# Tuning a minibinder against the putative monooxygenase YcnE

Target, putative monooxygenase YcnE: MIKIIAKNFVKKDKIEEVLKLSKELVEATVKEEGCISYEMYQDVKDNTILTMIETWENKETLTLHSQSEHFQRIVPTMSVFMEKPTEMNVYNKVL

Starting minibinder: QEVFSASDLEKAINDPEALRELLRQVAEYAKRLGDEEGARELRRLAELFEAFEDDPELMAYIRRRIAFAILVIIERLKEKERR

Folding the sequences together gives this model.
Amino acid sequence: MIKIIAKNFVKKDKIEEVLKLSKELVEATVKEEGCISYEMYQDVKDNTILTMIETWENKETLTLHSQSEHFQRIVPTMSVFMEKPTEMNVYNKVL
Amino acid sequence: QEVFSASDLEKAINDPEALRELLRQVAEYAKRLGDEEGARELRRLAELFEAFEDDPELMAYIRRRIAFAILVIIERLKEKERR
């Protein structure tokens, strides 16, 4: 079981655009085989920080996600709305 | 001046050496524009790449993430170079 924490830094005037694209991404991603959860959270002190918190069955399902039409279309489309690159961490579940 | 293309990103996704070269080229671009933050971000991406070199399953995912992170930096650098 793989956990992803992907922290996005959105341009202040582009939050709604990113939320709209992220909603489409979430709706497609939750239908994928091996997606256990895929939810976006907004930082309580800084509304420009939108973090995707994801749980995948295994490394293979995560790789298939990265090859999906919706991932390859939507994720790079959001690049012009970002202040800086996504900060990402990958975890195994140990407990 | 020609800037980085979708073809450059696609090559980087599929070839670790192409990814290293893209990282170097974008770092040189950031340096020319005086973008110290961009240079630091590219070093972090290079470190991420190195951290996952021994995990081929995760590396396929990681290369795609790095390529898209590079795109964010490229787009920001293009805005800086605006005439």
């Amino acid at each position: 079981m793989i956990k992803i924490i992907a922290k996005n830094f959105v341009k202040k005037d582009k939050i709604e655009e990113v939320l709209k694209l992220s909603k489409e991404l979430v709706e497609a991603t939750v239908k994928e085989e091996g997606c256990i959860s895929y939810e976006m959270y907004q930082d309580v002190k800084d509304n420009t920080i939108l973090t995707m918190i994801e749980t995948w069955e295994n490394k293979e399902t995560l790789t298939l996600h990265s090859q999906s039409e919706h991932f390859q279309r939507i994720v790079p489309t959001m690049s012009v709305f970002m202040e800086k690159p996504t900060e990402m961490n990958v975890y195994n579940k140990v407990l | 001046q020609e800037v980085f293309s979708a073809s450059d990103l696609e090559k980087a996704i599929n070839d670790p050496e192409a990814l290293r070269e893209l990282l170097r080229q974008v770092a040189e671009y950031a340096k020319r524009l005086g973008d110290e933050e961009g240079a630091r971000e590219l070093r972090r991406l290079a470190e991420l790449f190195e951290a996952f070199e021994d995990d081929p399953e995760l590396m396929a995912y990681i290369r795609r993430r790095i390529a898209f992170a590079i795109l964010v930096i490229i787009e920001r650098l293009k805005e800086k170079e605006r005439r």

All structures and binding outcomes here were computed, and none was measured.

## 1. E79A

The starting sequence served as the first working design. Its E79, on helix 4, formed a salt bridge with the target's K11. The E79A mutant was predicted to bind about equally well. Alanine made no lasting contact, so the bridge probably contributed little, as is common for exposed charge pairs. The swap was not kept.

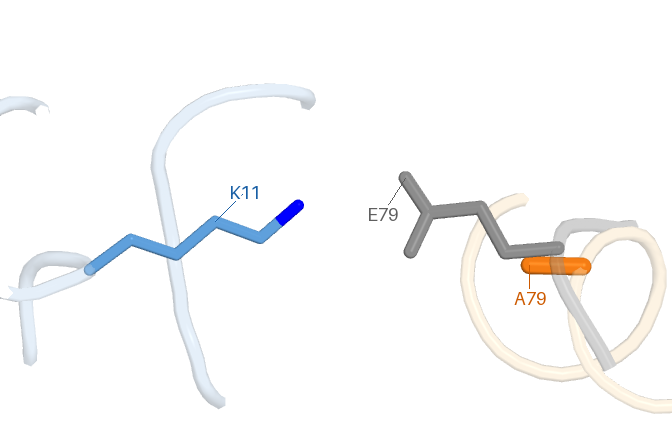
E79A beside the target's K11, with the old side chain gray, the new one orange and target residues blue. Only one of the repeated predictions is pictured each time, with dashes for its possible hydrogen bonds; a bond that most other predictions lack is treated as absent in the text.

## 2. Y61H

The binder's Y61, on helix 4, rested against the target's I4, L62, S66 and M88. With Y61H in the sequence, predicted affinity fell. Histidine hydrogen-bonded to S66 and the backbone of L62 but no longer reached I4 or M88. New polar bonds apparently could not replace the larger ring's hydrophobic packing, and tyrosine stayed.

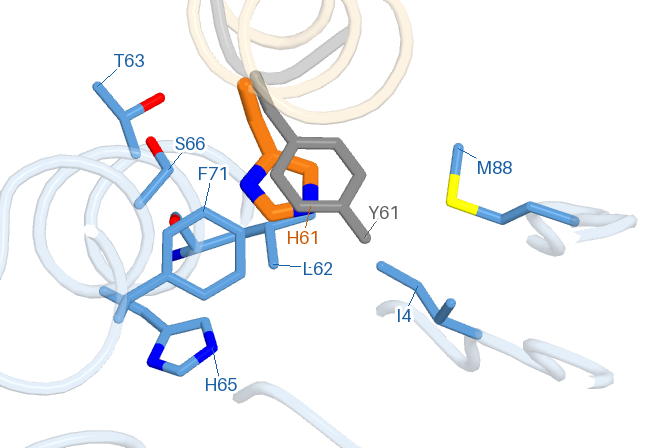
Y61H among target residues including I4, L62, S66 and M88.

## 3. F52V, Y61H and A69R

This mutant combined Y61H with swaps at F52, which lay against the target's V90 from helix 3, and A69, which grazed the target's P85. In silico, the trio lowered affinity sharply and was discarded. No reliable bound structure emerged. Y61H was already unfavorable alone, and any further harm from the other swaps could not be apportioned.

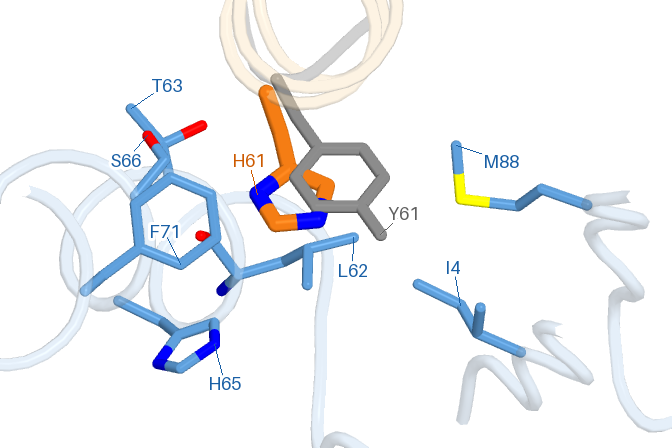
The Y61H swap with the target's I4, L62, F71 and M88.

## 4. V3N, L58I and R64V

The binder's V3 sat in a loop with no regular target contact. On helix 4, L58 touched the target's K59, and R64 leaned on S66 and Q67. According to the model, these swaps together left binding about the same. N3 stayed off the target, I58 added L62, and V64 traded Q67 for F71. Either each swap mattered little or their effects canceled. The working design was unchanged.

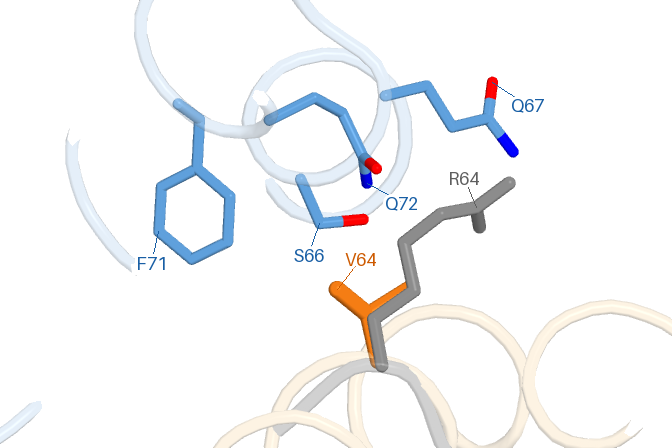
R64V near the target's S66, Q67, F71 and Q72.

## 5. L71F

The binder's L71, on helix 4, packed against P76 and S79 in a target helix. The L71F mutant was predicted to bind worse. Phenylalanine kept S79 but moved from P76 to V80, which the binder's E75 stopped touching. The rigid ring may have fitted this surface less neatly than leucine, which was retained.

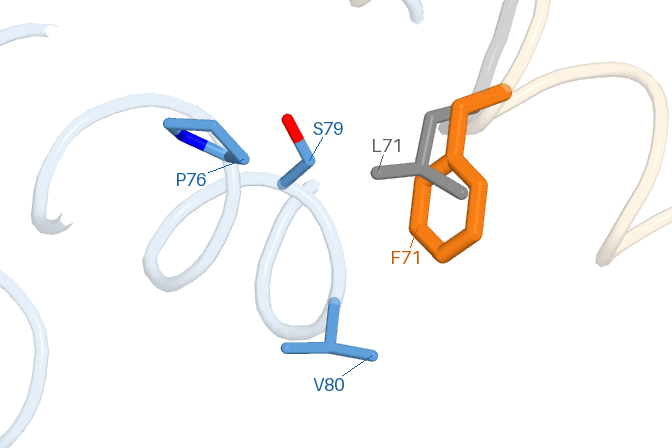
L71F alongside the target's P76, S79 and V80.

## 6. A60G, I62L and V72F

All three sites lay on helix 4. A60 brushed the target's T63, I62 brushed M88 and V90, and V72 nestled among S79, M82, K84 and P85. Once these swaps were in, computed affinity dropped, so they were set aside.

G60 and L62 remained marginal. F72 added the target's E83, but the binder's F52, Y61 and L71 lost V90, I4 and P76, respectively. The ring may have pushed the helix out of place, though glycine could also have destabilized it.

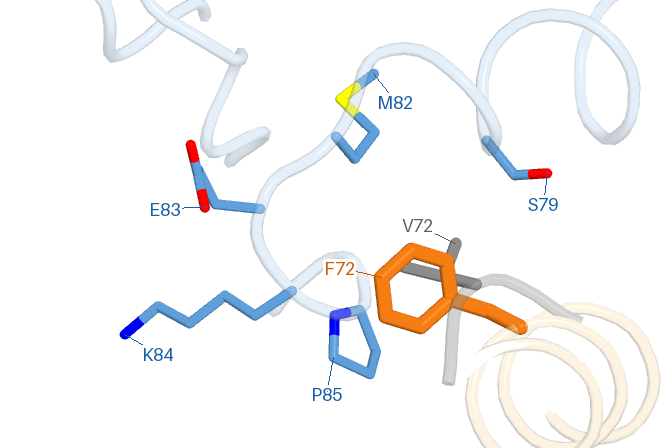
V72F against the target's S79, M82, E83, K84 and P85.

## 7. E57Q, V72D and E75Y

The binder's E57 touched the target's K59 and hydrogen-bonded through its backbone to T63, while E75 touched V80 and V72 occupied its niche by M82 and P85. In silico, this combination reduced affinity drastically and was dropped. The model could not place the binder with confidence. Burying a charged aspartate at position 72 was a plausible cause, but that swap was not tested alone.

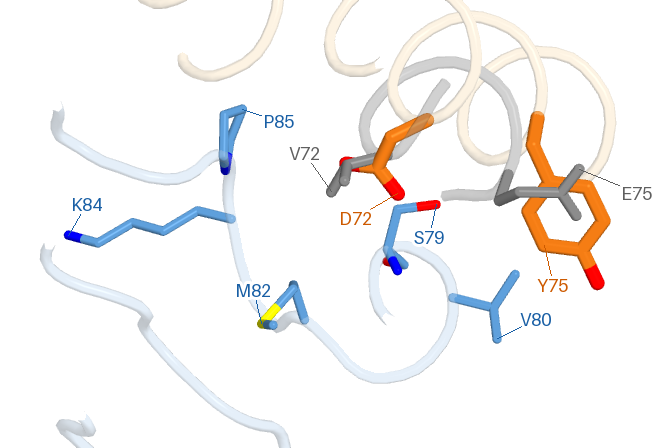
V72D and E75Y with the target's S79, V80, M82, K84 and P85.

## 8. E37M, D55G and L58M

The binder's E37 skimmed the target's K84 from helix 3. D55, in the loop before helix 4, formed a salt bridge with the target's K59, which L58 also touched. The model suggested that these swaps weakened binding. M58 reached farther, adding L62 and V90, but M37 and G55 made no stable contacts. Losing the bridge or loosening the loop may have outweighed the extra packing. None was carried forward.

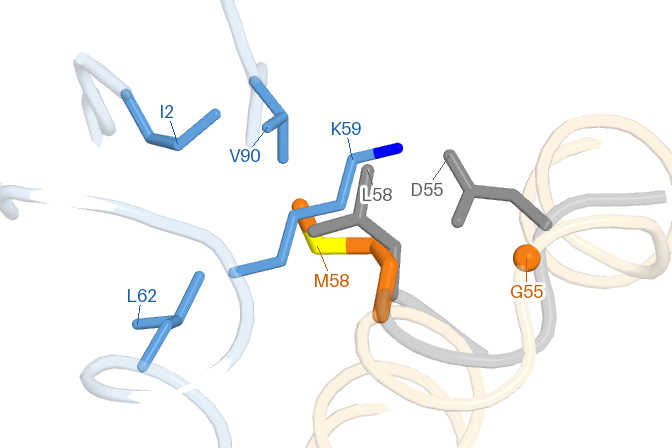
L58M and D55G near the target's I2, K59, L62 and V90.

## 9. Y61I

Next, isoleucine replaced the binder's Y61, whose ring spanned the target's I4, L62, S66 and M88. This mutant was expected to bind worse. I61 touched K59, L62 and T63 but missed the strand residues I4 and M88. Hydrophobicity alone was evidently insufficient without tyrosine's reach and shape, so Y61 remained.

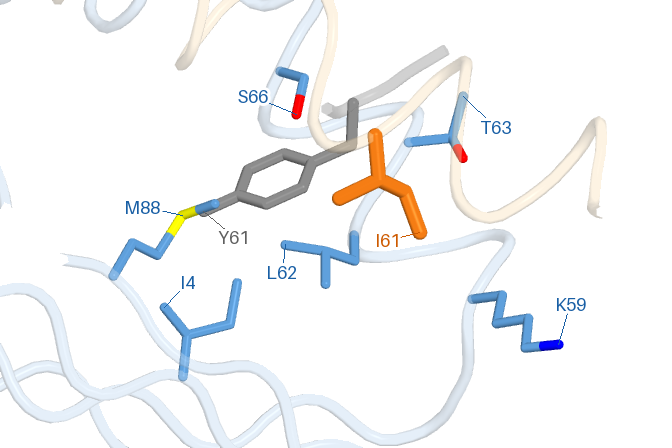
Y61I among the target's I4, K59, L62, T63, S66 and M88.

## 10. V72A

This swap trimmed the binder's V72, which contacted the target's S79, M82, K84 and P85. With alanine there, predicted affinity plunged. A72 touched only S79, and the neighboring L71 lost its hold on P76 and S79. Removing two methyl groups probably left a hollow at an anchor point, for which a new salt bridge from the binder's R44 to the target's E87 did not compensate. Valine stayed.

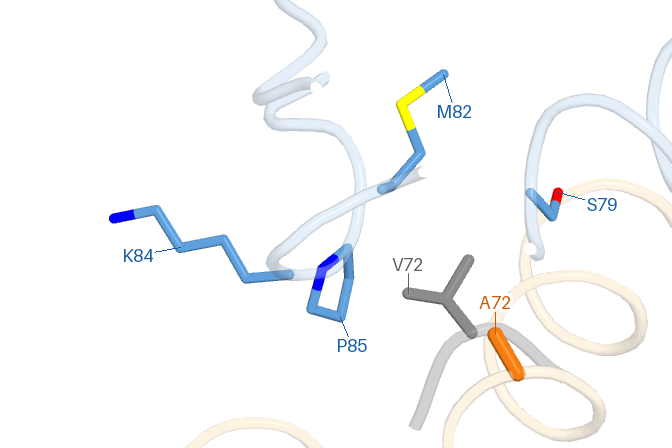
V72A facing the target's S79, M82, K84 and P85.

## 11. F52Y

The binder's F52 covered V90 on a target strand. In silico, F52Y made essentially no difference to affinity. Tyrosine covered V90 too, suggesting that the ring did the work and the hydroxyl was merely tolerated. The working design kept phenylalanine.

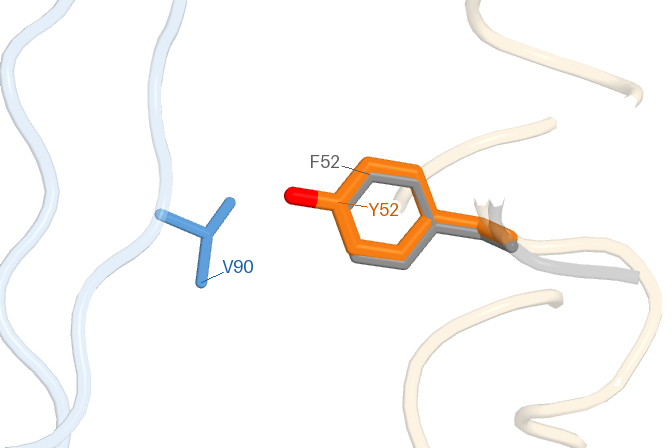
F52Y next to the target's V90.

## 12. Y61F

Here the binder's Y61 lost only the hydroxyl from the ring that met the target's I4, L62, S66 and M88. By the model's estimate, Y61F diminished binding and was not adopted. Phenylalanine touched the same residues, so the contacts did not explain the drop. With histidine and isoleucine also falling short, the site seemed to want both the large ring and its polar tip.

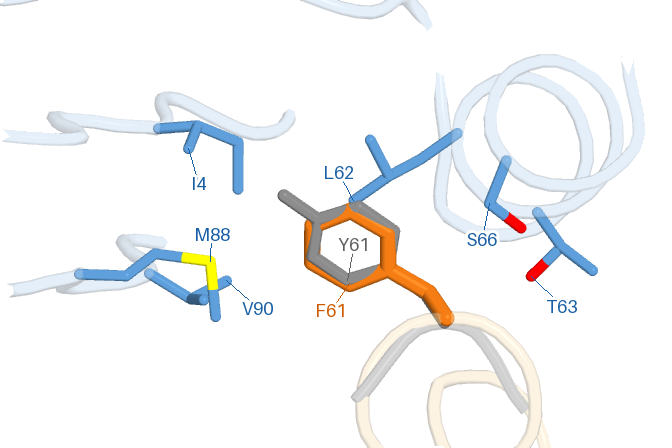
Y61F surrounded by target residues including I4, L62, S66 and M88.

## 13. I62L, R64Q and V72W

On helix 4, I62 lightly touched the target's M88 and V90, R64 lay on S66 and Q67, and V72 sat between S79 and the M82–P85 loop. The mutant was predicted to bind far worse and was abandoned.

L62 changed little, and Q64 hydrogen-bonded to the target's Q72. W72 touched E83, K84 and P85 but left S79 and M82, while the binder's L71 and F52 lost their packing. Tryptophan was probably too large, although the other swaps could have contributed.

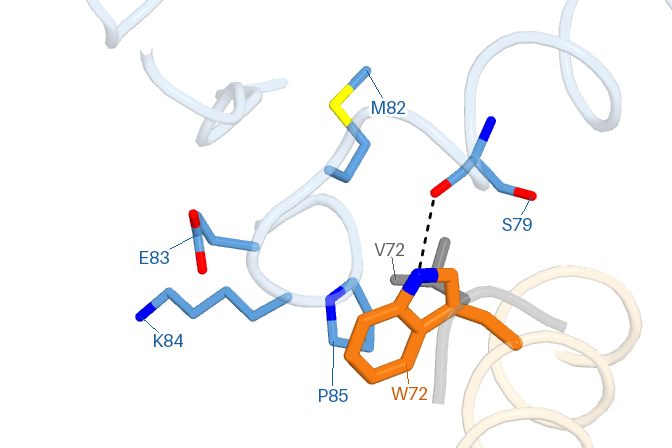
V72W beside the target's S79, M82, E83, K84 and P85.

## 14. F52R

Arginine replaced the binder's F52, the ring over the target's V90. With F52R in place, modelled affinity fell steeply. R52 hardly reached V90, and the binder's R76 lost its hydrogen bond to the target's E83 backbone. A flexible, charged side chain was likely a poor cover for a nonpolar spot that had accepted either phenylalanine or tyrosine. F52 was kept.

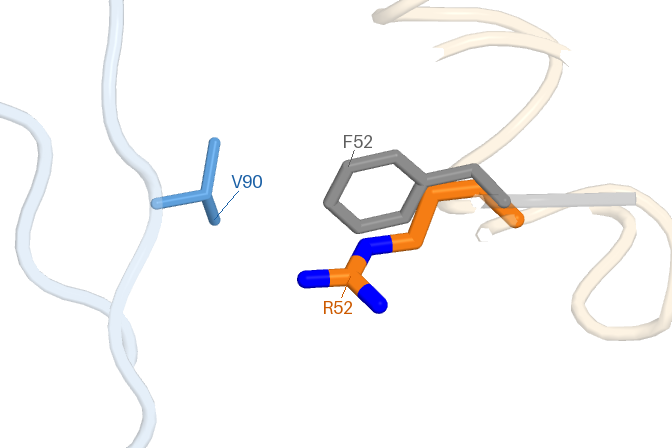
F52R by the target's V90.

## 15. R64V

This time R64V was made alone, removing the binder arginine that lay along the target's S66 and Q67. In silico, it raised affinity, and the mutant became the working design.

Valine kept S66 and gained F71. Elsewhere, the binder's F68 picked up the target's Q72, and R44 bridged to E87. A compact nonpolar group probably suited the F71 ring better than arginine did. In hindsight, V3N, L58I or both may have masked this benefit in mutant 4.

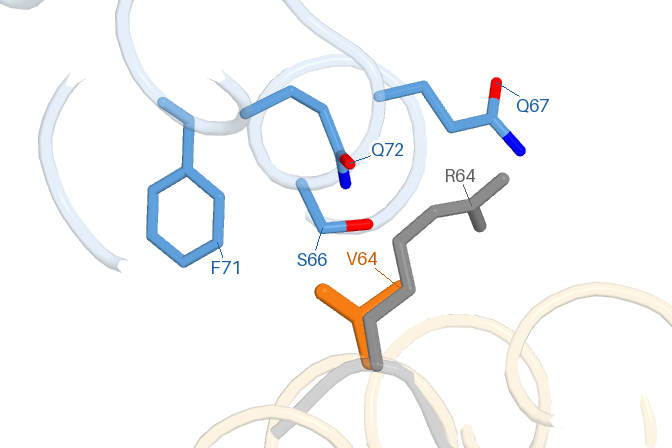
R64V with the target's S66, Q67, F71 and Q72.

## 16. L58I, I62L and F68A

In the new working design, L58 touched the target's K59 and V90, I62 grazed M88 and V90, and F68 spread across F71, Q72, V75 and P76. The model indicated that these swaps enhanced binding, and all three joined R64V in the working design.

I58 and L62 kept their predecessors' contacts. A68 retained only V75 of the ring's partners, but its backbone hydrogen-bonded to the target's S79. The binder's Y61 left S66 and M88 and hydrogen-bonded to E54, while L48 reached M88 and the R44 bridge disappeared. Removing the ring may have let helix 4 settle closer, though no single swap could be credited.

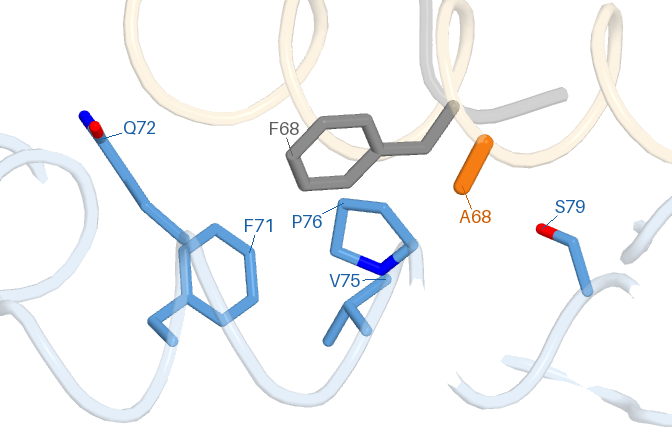
F68A opposite the target's F71, Q72, V75, P76 and S79.

## 17. R65M

The binder's R65 now formed a salt bridge with the target's E54 and packed against F71, V75 and M88. The R65M mutant was predicted to bind about as well. Methionine kept F71 and M88 while giving up the bridge and V75. Arginine's long hydrocarbon stem may therefore have mattered more than its charge. The swap was not carried forward.

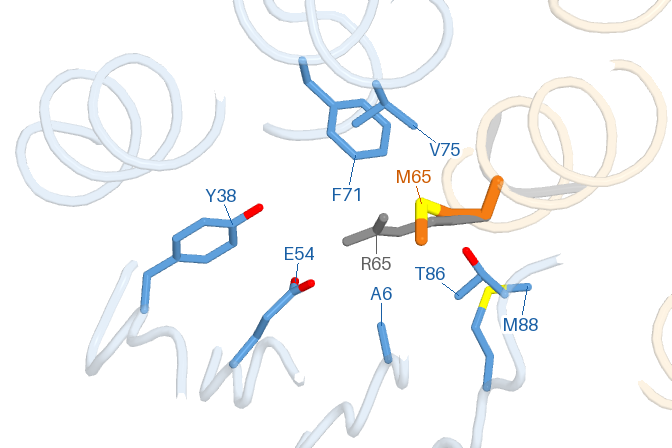
R65M among target residues including E54, F71, V75 and M88.

## 18. F52I, D55Y and A68M

The binder's F52 lay on the target's V90, D55 paired with K59, and A68 touched V75 while bonding through its backbone to S79. With these swaps in the sequence, computed affinity was far lower, and the working design stood.

I52 lost V90, Y55 scarcely met K59, and M68 touched P76 in place of V75 and S79. Each swap removed an interaction, so the blame could not be divided.

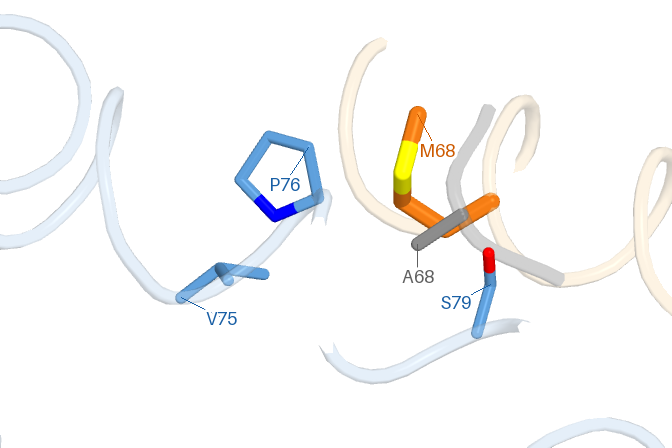
A68M near the target's V75, P76 and S79.

## What the predictions favor

The best design was mutant 16, carrying L58I, I62L, R64V and F68A. It had a confidently modelled interface and was predicted to bind far better than the starting sequence.

Final minibinder: QEVFSASDLEKAINDPEALRELLRQVAEYAKRLGDEEGARELRRLAELFEAFEDDPEIMAYLRVRIAAAILVIIERLKEKERR

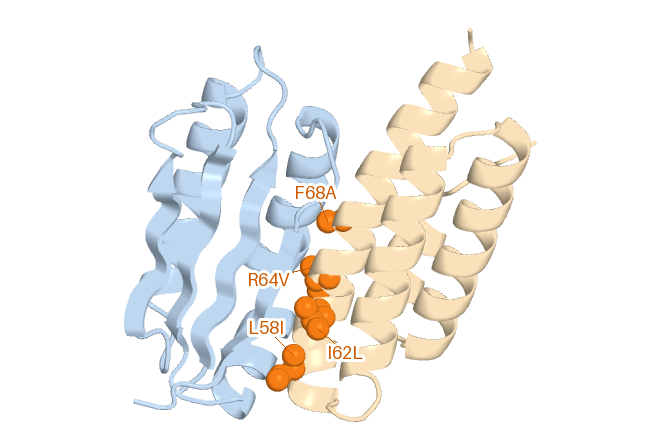
The final complex, with the target pale blue, the binder pale orange and the changed side chains as orange spheres.

For YcnE, the predictions favored a closely fitted helix 4, supported by helix 3. Binder position 61 wanted tyrosine, which ended up against the target's I4, L62, H65 and F71, hydrogen-bonded to E54. Position 72 wanted valine beside the target's M82 and P85. Position 52 did well with an aromatic ring over the target's V90, either phenylalanine or tyrosine.

Between the two helix 4 anchors, the model preferred valine to arginine at binder position 64, against the target's F71. Alanine at 68 belonged to the best combination, though it was never tested alone. Position 65 accepted a long arginine or methionine, and leucine beat phenylalanine at 71. Among salt bridges, those from the binder's E79 and R65 looked dispensable, while D55 was only ever replaced in combinations predicted to bind worse.

The predictions argued against histidine, isoleucine or phenylalanine at 61, arginine at 52 and alanine at 72. Bulky or charged residues at 72 also looked risky, although that evidence came only from combined swaps.